# Mutations in a minibinder against Cmr5

The target was the CRISPR type III-B/RAMP module-associated protein Cmr5 from Cyanophyceae.

Target sequence: MSLDLGDPRAITQPVYEALNGLRSAYNVARDKGQIKAEDYQKRLREQKSQTQELYTFLATWGLMRLRAEEMSRNDWEKPPAEIPLFQRAKKNQEGKREAISCFFECLEKVAKVNNLASEKGIETLNQLKSEDYIGLTGIALAVAKEFSFWADAIYPDIKGGESE

Starting binder sequence: SSAEDRALERVYEEAKAEFEEQNAKYARKIREARERGDSEEEIRKLERFRRYFRTSFEIIKELLEELKRQLAAARAAAQQ

The two are predicted to dock like this:
């Protein structure tokens, strides 16, 4: 499985839309007084940090480990429609979970692999033929690199996201 | 703020530098492939990669302009 590199809209646009959308939801919550300033800052710092680390994590540990990392930080069930994003989980580092979830939703769209971003994501990865898993990993690395590129543009006011 | 403007400028300059590097790299690869007498199919493949990097830079410029408009709108709203 390989991505057609003749049209960069296949990666750049979806990645931009995914990250910009995630941050915009938090900006709306802030503007409506639905999140405390320190929680807003903490979530965005976690999002930026994880976004910048996606490529290295994938290159080191692989897709299966990254999918499991997202699941270990929270319940995977999607919240009811009217629950604000910042109220979905109470576990530590929710912003990092959100960035990984955003990445898999984007990867599912880009690679056109059904049920990758859902709670069935581990099963989906386990059932891929080796050639398809390797191809998906190549696409995932390209998507992760694009995420890292956009991190400074989407989170220009957030100083988190550096190692240590 | 000016920090946000500088961050967007840095991202633009990074994208421009990457495009200039890849464009020159593939221009060289195409020249060398023609000198070797490589097939037209191989040359078209290299030309496709070169176009990819140009198109990618054009898209990034459009999206950065969209972010700039969003920042300007947010600043205007804060002043009302």
């Amino acid at each position: 499985m390989s991505l057609d590199l003749g049209d960069p809209r296949a990666i750049t646009q979806p990645v931009y839309e995914a990250l910009n959308g995630l941050r915009s939801a938090y900006n709306v919550a802030r503007d409506k007084g639905q999140i405390k300033a320190e929680d807003y800052q903490k979530r965005l710092r976690e999002q930026k940090s994880q976004t910048q680390e996606l490529y290295t994590f994938l290159a080191t540990w692989g897709l299966m480990r990254l999918r499991a990392e997202e699941m270990s930080r929270n319940d995977w069930e999607k919240p009811p429609a009217e629950i604000p994003l910042f109220q979905r989980a109470k576990k530590n580092q929710e912003g990092k979970r959100e960035a990984i979830s955003c990445f898999f939703e984007c990867l599912e769209k880009v690679a056109k692999v059904n049920n990758l971003a859902s709670e069935k994501g581990i099963e989906t990865l386990n059932q891929l033929k080796s050639e398809d898993y390797i191809g998906l990993t190549g696409i995932a690395l390209a998507v992760a690199k694009e995420f890292s590129f956009w991190a400074d543009a989407i989170y220009p006011d957030i100083k988190g996201g550096e190692s240590e | 703020s000016s920090a946000e403007d500088r961050a967007l400028e840095r991202v633009y300059e990074e994208a421009k530098a990457e495009f200039e590097e890849q464009n020159a790299k593939y221009a060289r690869k195409i020249r060398e492939a023609r000198e070797r007498g490589d097939s037209e199919e191989e040359i078209r493949k290299l030309e496709r990669f070169r176009r990819y990097f140009r198109t990618s830079f054009e898209i990034i410029k459009e999206l950065l302009e969209e972010l700039k408009r969003q920042l300007a709108a947010a600043r205007a709203a804060a002043q009302q």

All structures and binding effects described here were predicted by computation, and none was measured.

## I60K

With I60K, in the binder's second helix, the modelled interface improved greatly over the starting design. Isoleucine had rested against target F149 and W150. Lysine kept both contacts, reached target T12 and formed a salt bridge with target E146. Its hydrocarbon stem probably substituted for isoleucine beside the aromatic rings, while its positive tip paired with the acid. This design became the template.

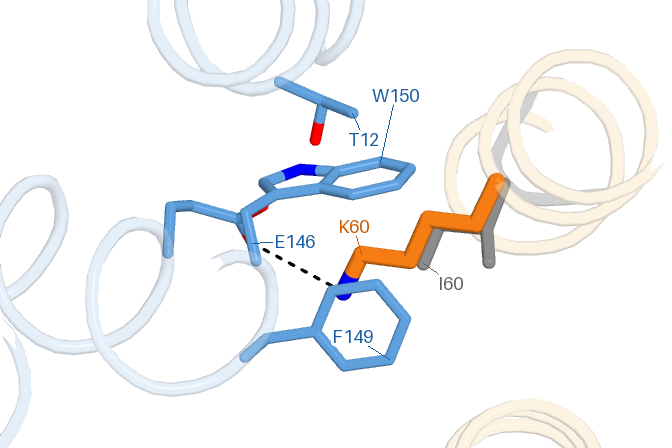
I60K is shown with target T12, E146, F149 and W150, with the old side chain in gray, the new one in orange and target residues in blue. Only one of the repeated predictions is pictured each time, with dashes for its possible hydrogen bonds; the discussion ignores those that don't recur across predictions.

## F49Y

The second-helix mutation F49Y left predicted binding essentially unchanged. Phenylalanine had no consistent target contact in this template, whereas tyrosine lay against target L5. That added contact brought no evident benefit, and F49 was retained.

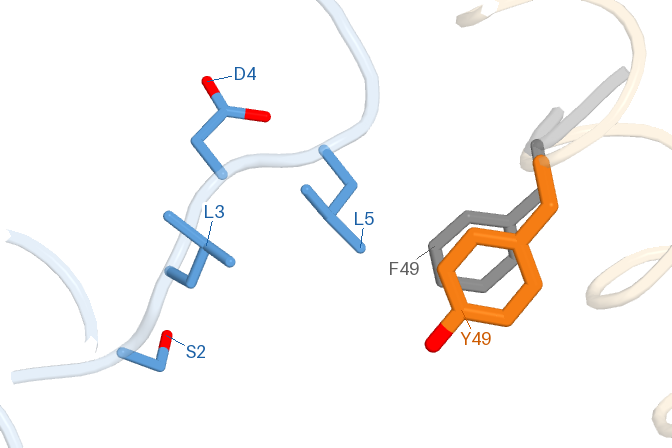
F49Y is shown with target S2, L3, D4 and L5.

## L8D/S56A

L8D/S56A, with a mutation in each helix, came out far behind the template in the prediction. Binder L8 had touched target A153, a contact that aspartate lost, while alanine at position 56 met target P8 as serine had. Replacing a hydrophobic contact with a charged group was a plausible cause, although neither mutation was tested alone. Both were discarded.

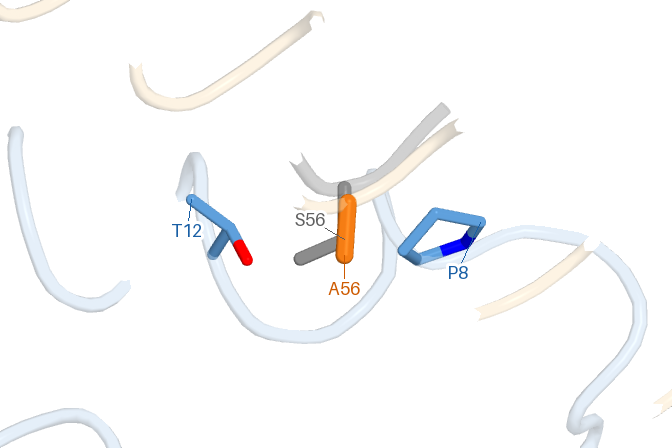
S56A is shown with target P8 and T12.

## S56D/I59G

The modelled interaction got stronger with S56D/I59G in the second helix. Aspartate kept the contact with target P8 but sat near the similarly charged target E146. Binder I59 had covered target P8, R9 and T12, whereas glycine only grazed R9. Elsewhere, binder T55 gained a contact with target R9, and binder L63 lost one with target Q13.

These contacts did not readily explain the gain, since lost packing and neighboring acids are usually unfavorable. The pair joined I60K in the template.

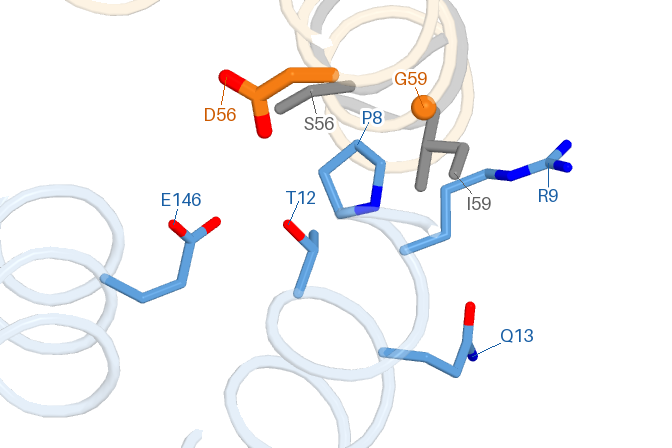
S56D/I59G is shown with target P8, R9, T12, Q13 and E146.

## A7V/L64A

A7V/L64A was predicted to diminish binding sharply. In the first helix, valine touched target P156 just as alanine had. In the second, shortening L64 left only a marginal contact with target W150. Poorer coverage of that large aromatic ring was the likelier cause, though a cost from the branched valine could not be excluded. Neither mutation was kept.

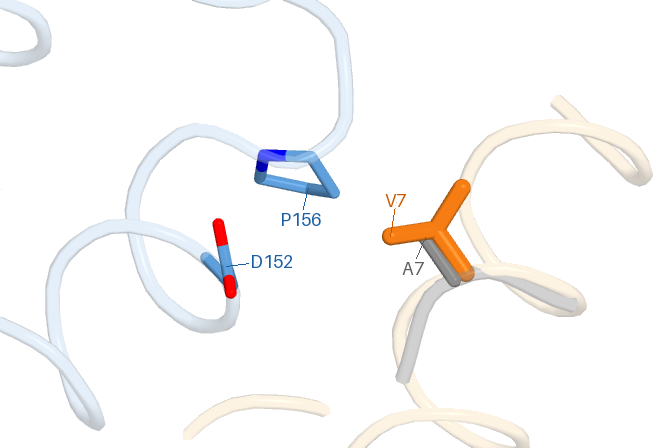
A7V is shown with target D152 and P156.

## D56T

The D56T design ranked lower than the template. Threonine removed the negative charge near target E146 but only brushed that residue and target P8 and T12. Binder T55 also lost its contact with target R9, while binder L63 regained target Q13. Looser packing around target P8 and R9 may have outweighed any relief of repulsion. D56 stayed.

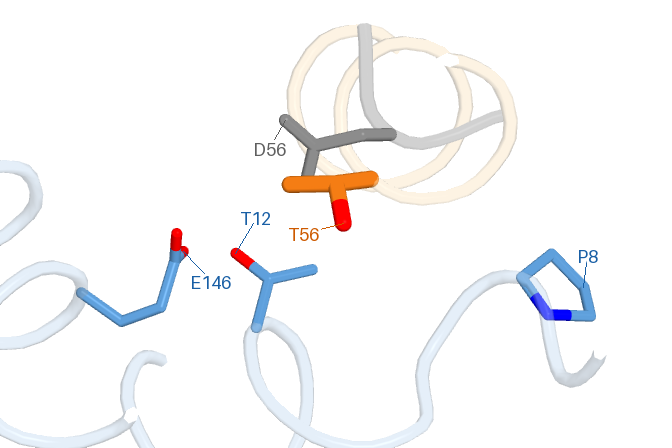
D56T is shown with target P8, T12 and E146.

## Q70E

Q70E, late in the second helix, came out about level with the template in the prediction. Glutamine and glutamate each formed a hydrogen bond with target N20, suggesting that either an amide or a carboxylate could serve there. The template kept Q70.

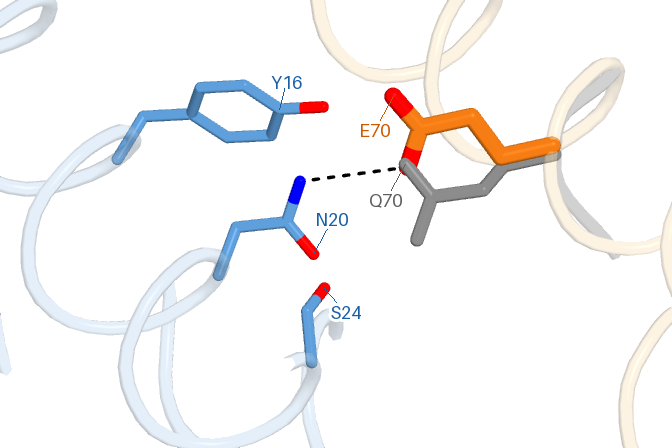
Q70E is shown with target Y16, N20 and S24.

## L71Y

At the next position along the helix, L71Y was predicted to boost binding. Leucine had made no lasting contact with the target. Tyrosine formed hydrogen bonds to the backbone of target A153 and I154 and leaned against target P156. Its longer reach and hydroxyl group probably engaged a site that leucine could not.

Binder E4 and E14 were also no longer close to target D157 and D152, respectively, which may have eased repulsion. L71Y was added to the template.

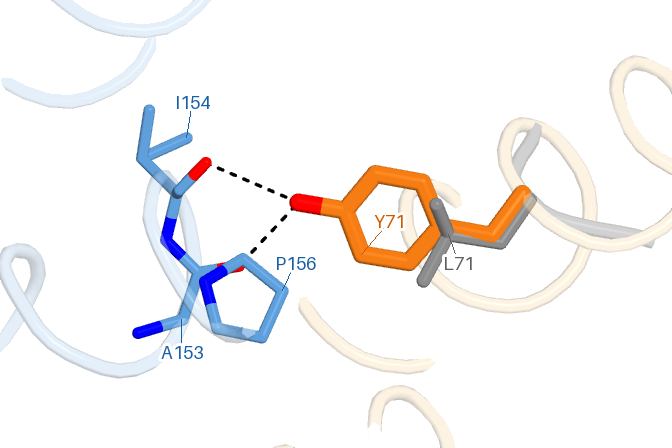
L71Y is shown with target A153, I154 and P156.

## F49L/L67T

The modelled interface deteriorated with F49L/L67T, both in the second helix. Position 49 lost its contact with target L5. Binder L67 had nestled among target Y16, A153 and I154, and threonine replaced that packing with a hydrogen bond to Y16. The bond between binder Q70 and target N20 also disappeared. A small polar residue probably suited this hydrophobic patch poorly, but its effect was not separated from that of F49L. The pair was dropped.

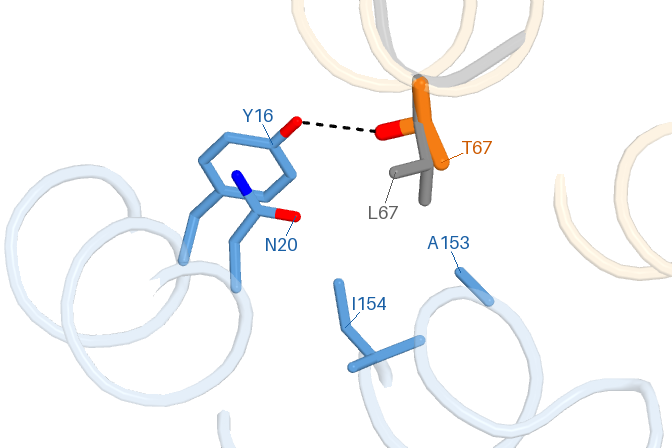
L67T is shown with target Y16, N20, A153 and I154.

## E66L

E66L made no appreciable difference to the modelled interaction. At this second-helix position, both glutamate and leucine only skimmed target Y16, perhaps too lightly for the change from charged to hydrophobic to matter. E66 remained in the template.

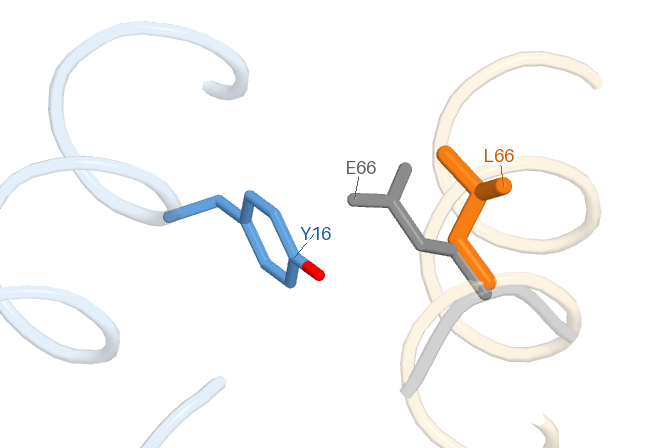
E66L is shown with target Y16.

## E66M/L67F

With E66M/L67F, the design ranked far lower than the template. Methionine made fuller contact with target Y16, and phenylalanine added target W150 to the partners of L67. However, binder V11 lost target A153, binder T55 lost target R9, and binder Q70 lost its hydrogen bond to target N20. The bulkier pair may have shifted the binder, gaining local contacts at the expense of the wider fit. Neither mutation was carried forward.

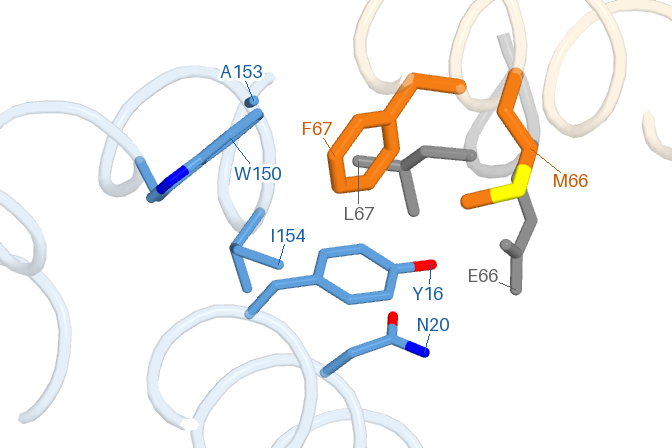
E66M/L67F is shown with target Y16, N20, W150, A153 and I154.

## K60E

The modelled interaction became much weaker with K60E. Glutamate still touched target F149, but the salt bridge to target E146 gave way to two negative charges in close proximity. New contacts from binder L63 to target T12 and Q13 did not compensate. Together with I60K, this result pointed to the value of a positive charge at position 60, and lysine was retained.

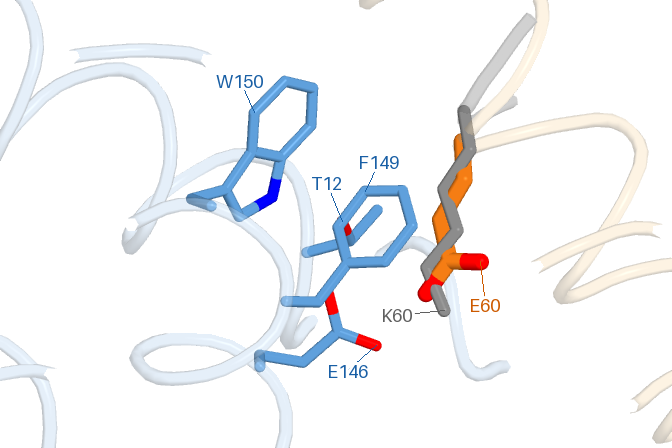
K60E is shown with target T12, E146, F149 and W150.

## L67E

In the prediction, L67E fell far behind the template. Like threonine, glutamate exchanged packing against target Y16, A153 and I154 for a hydrogen bond to Y16. Binder Q70 lost its bond to target N20, and binder Y71 lost its bond to the backbone of target A153 while gaining one to target R23. This single mutation suggested that the hydrophobic patch accommodated a carboxylate poorly, even with a hydrogen-bond partner available. L67 stayed.

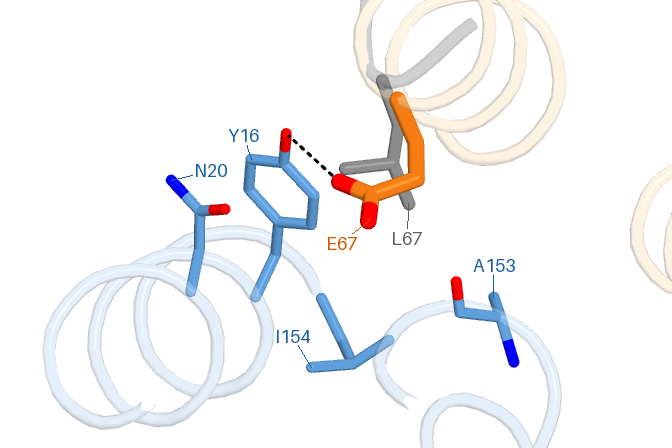
L67E is shown with target Y16, N20, A153 and I154.

## E4W/Y52N

E4W/Y52N caused the modelled interface to deteriorate greatly. In the first helix, E4 had touched target P156, whereas tryptophan met target D157. In the second, Y52 had lain against target G6 and P8; asparagine kept the P8 contact and formed a hydrogen bond to the G6 backbone. Binder F49 also lost target L5. Either removing the ring at position 52 or adding bulk at position 4 could have been responsible. The template was unchanged.

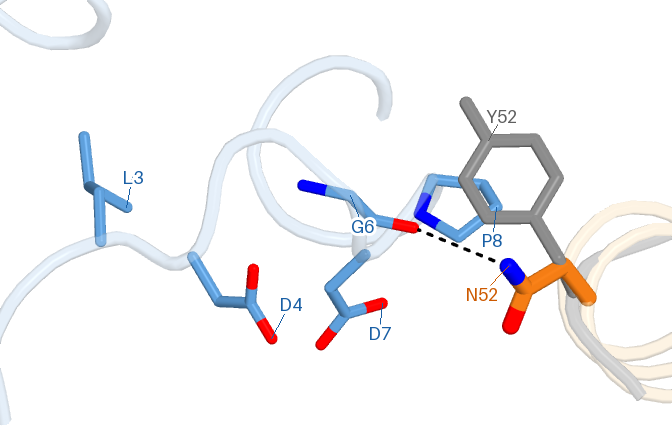
Y52N is shown with target L3, D4, G6, D7 and P8.

## L8Y

The first-helix mutation L8Y was predicted to diminish binding. Tyrosine kept the contact with target A153 and added target P156, but binder Y71 lost its hydrogen bond to the A153 backbone. Binder E4 also returned to the vicinity of the acidic target D157. The two tyrosines may have competed for the same small surface, and L8 was kept.

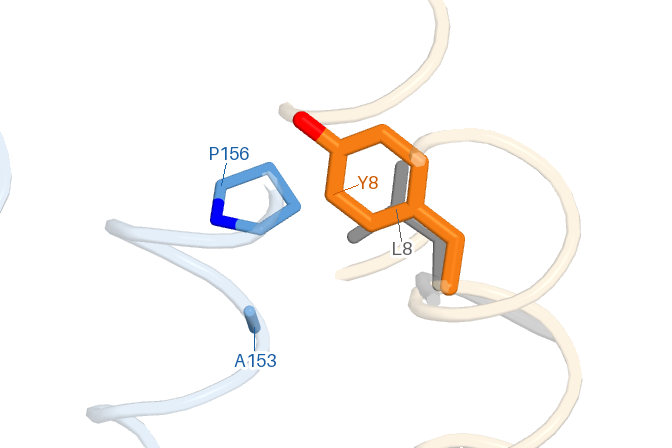
L8Y is shown with target A153 and P156.

## S56D/I59G/I60K/L71Y

The best design overall carried S56D/I59G/I60K/L71Y. It ranked far higher than the starting design, and its interface was predicted with confidence.

Final binder sequence: SSAEDRALERVYEEAKAEFEEQNAKYARKIREARERGDSEEEIRKLERFRRYFRTDFEGKKELLEELKRQYAAARAAAQQ

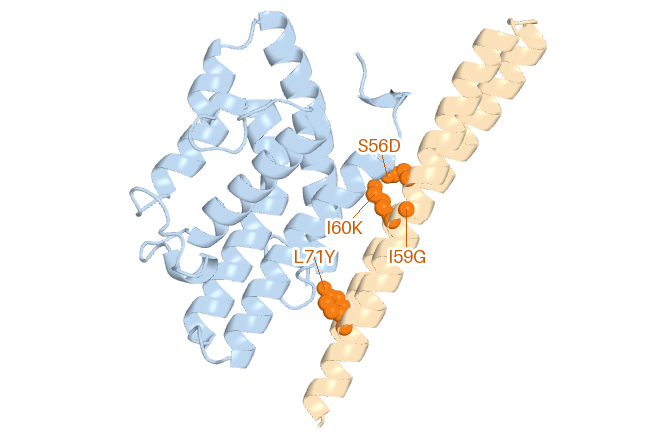
The whole final complex is shown with the target in pale blue, the binder in pale orange and the side chains changed by S56D/I59G/I60K/L71Y as orange spheres.

The predictions favored a binder that covered the target's hydrophobic surface and matched the polar groups beside it. The clearest preferences were for a long, positive side chain at binder position 60, facing target E146 and F149, and for tyrosine at position 71, reaching the backbone of target A153 and I154. Leucine was favored at position 67 against target Y16, A153 and I154, and at position 8 against target A153.

Paired mutations gave less direct support for keeping a sizeable hydrophobic residue at binder position 64 against target W150, and an aromatic one at position 52 against target G6 and P8. Binder D56 and G59 were favored together, and aspartate outranked threonine at position 56, but the contribution of glycine remained unresolved. F49Y, E66L and Q70E were tolerated without predicted benefit.

The predictions argued against acids at binder positions 60 and 67, and probably at position 8. They also disfavored designs that traded hydrophobic packing for a hydrogen bond, or that added bulk around positions 8 and 67 at the cost of existing contacts.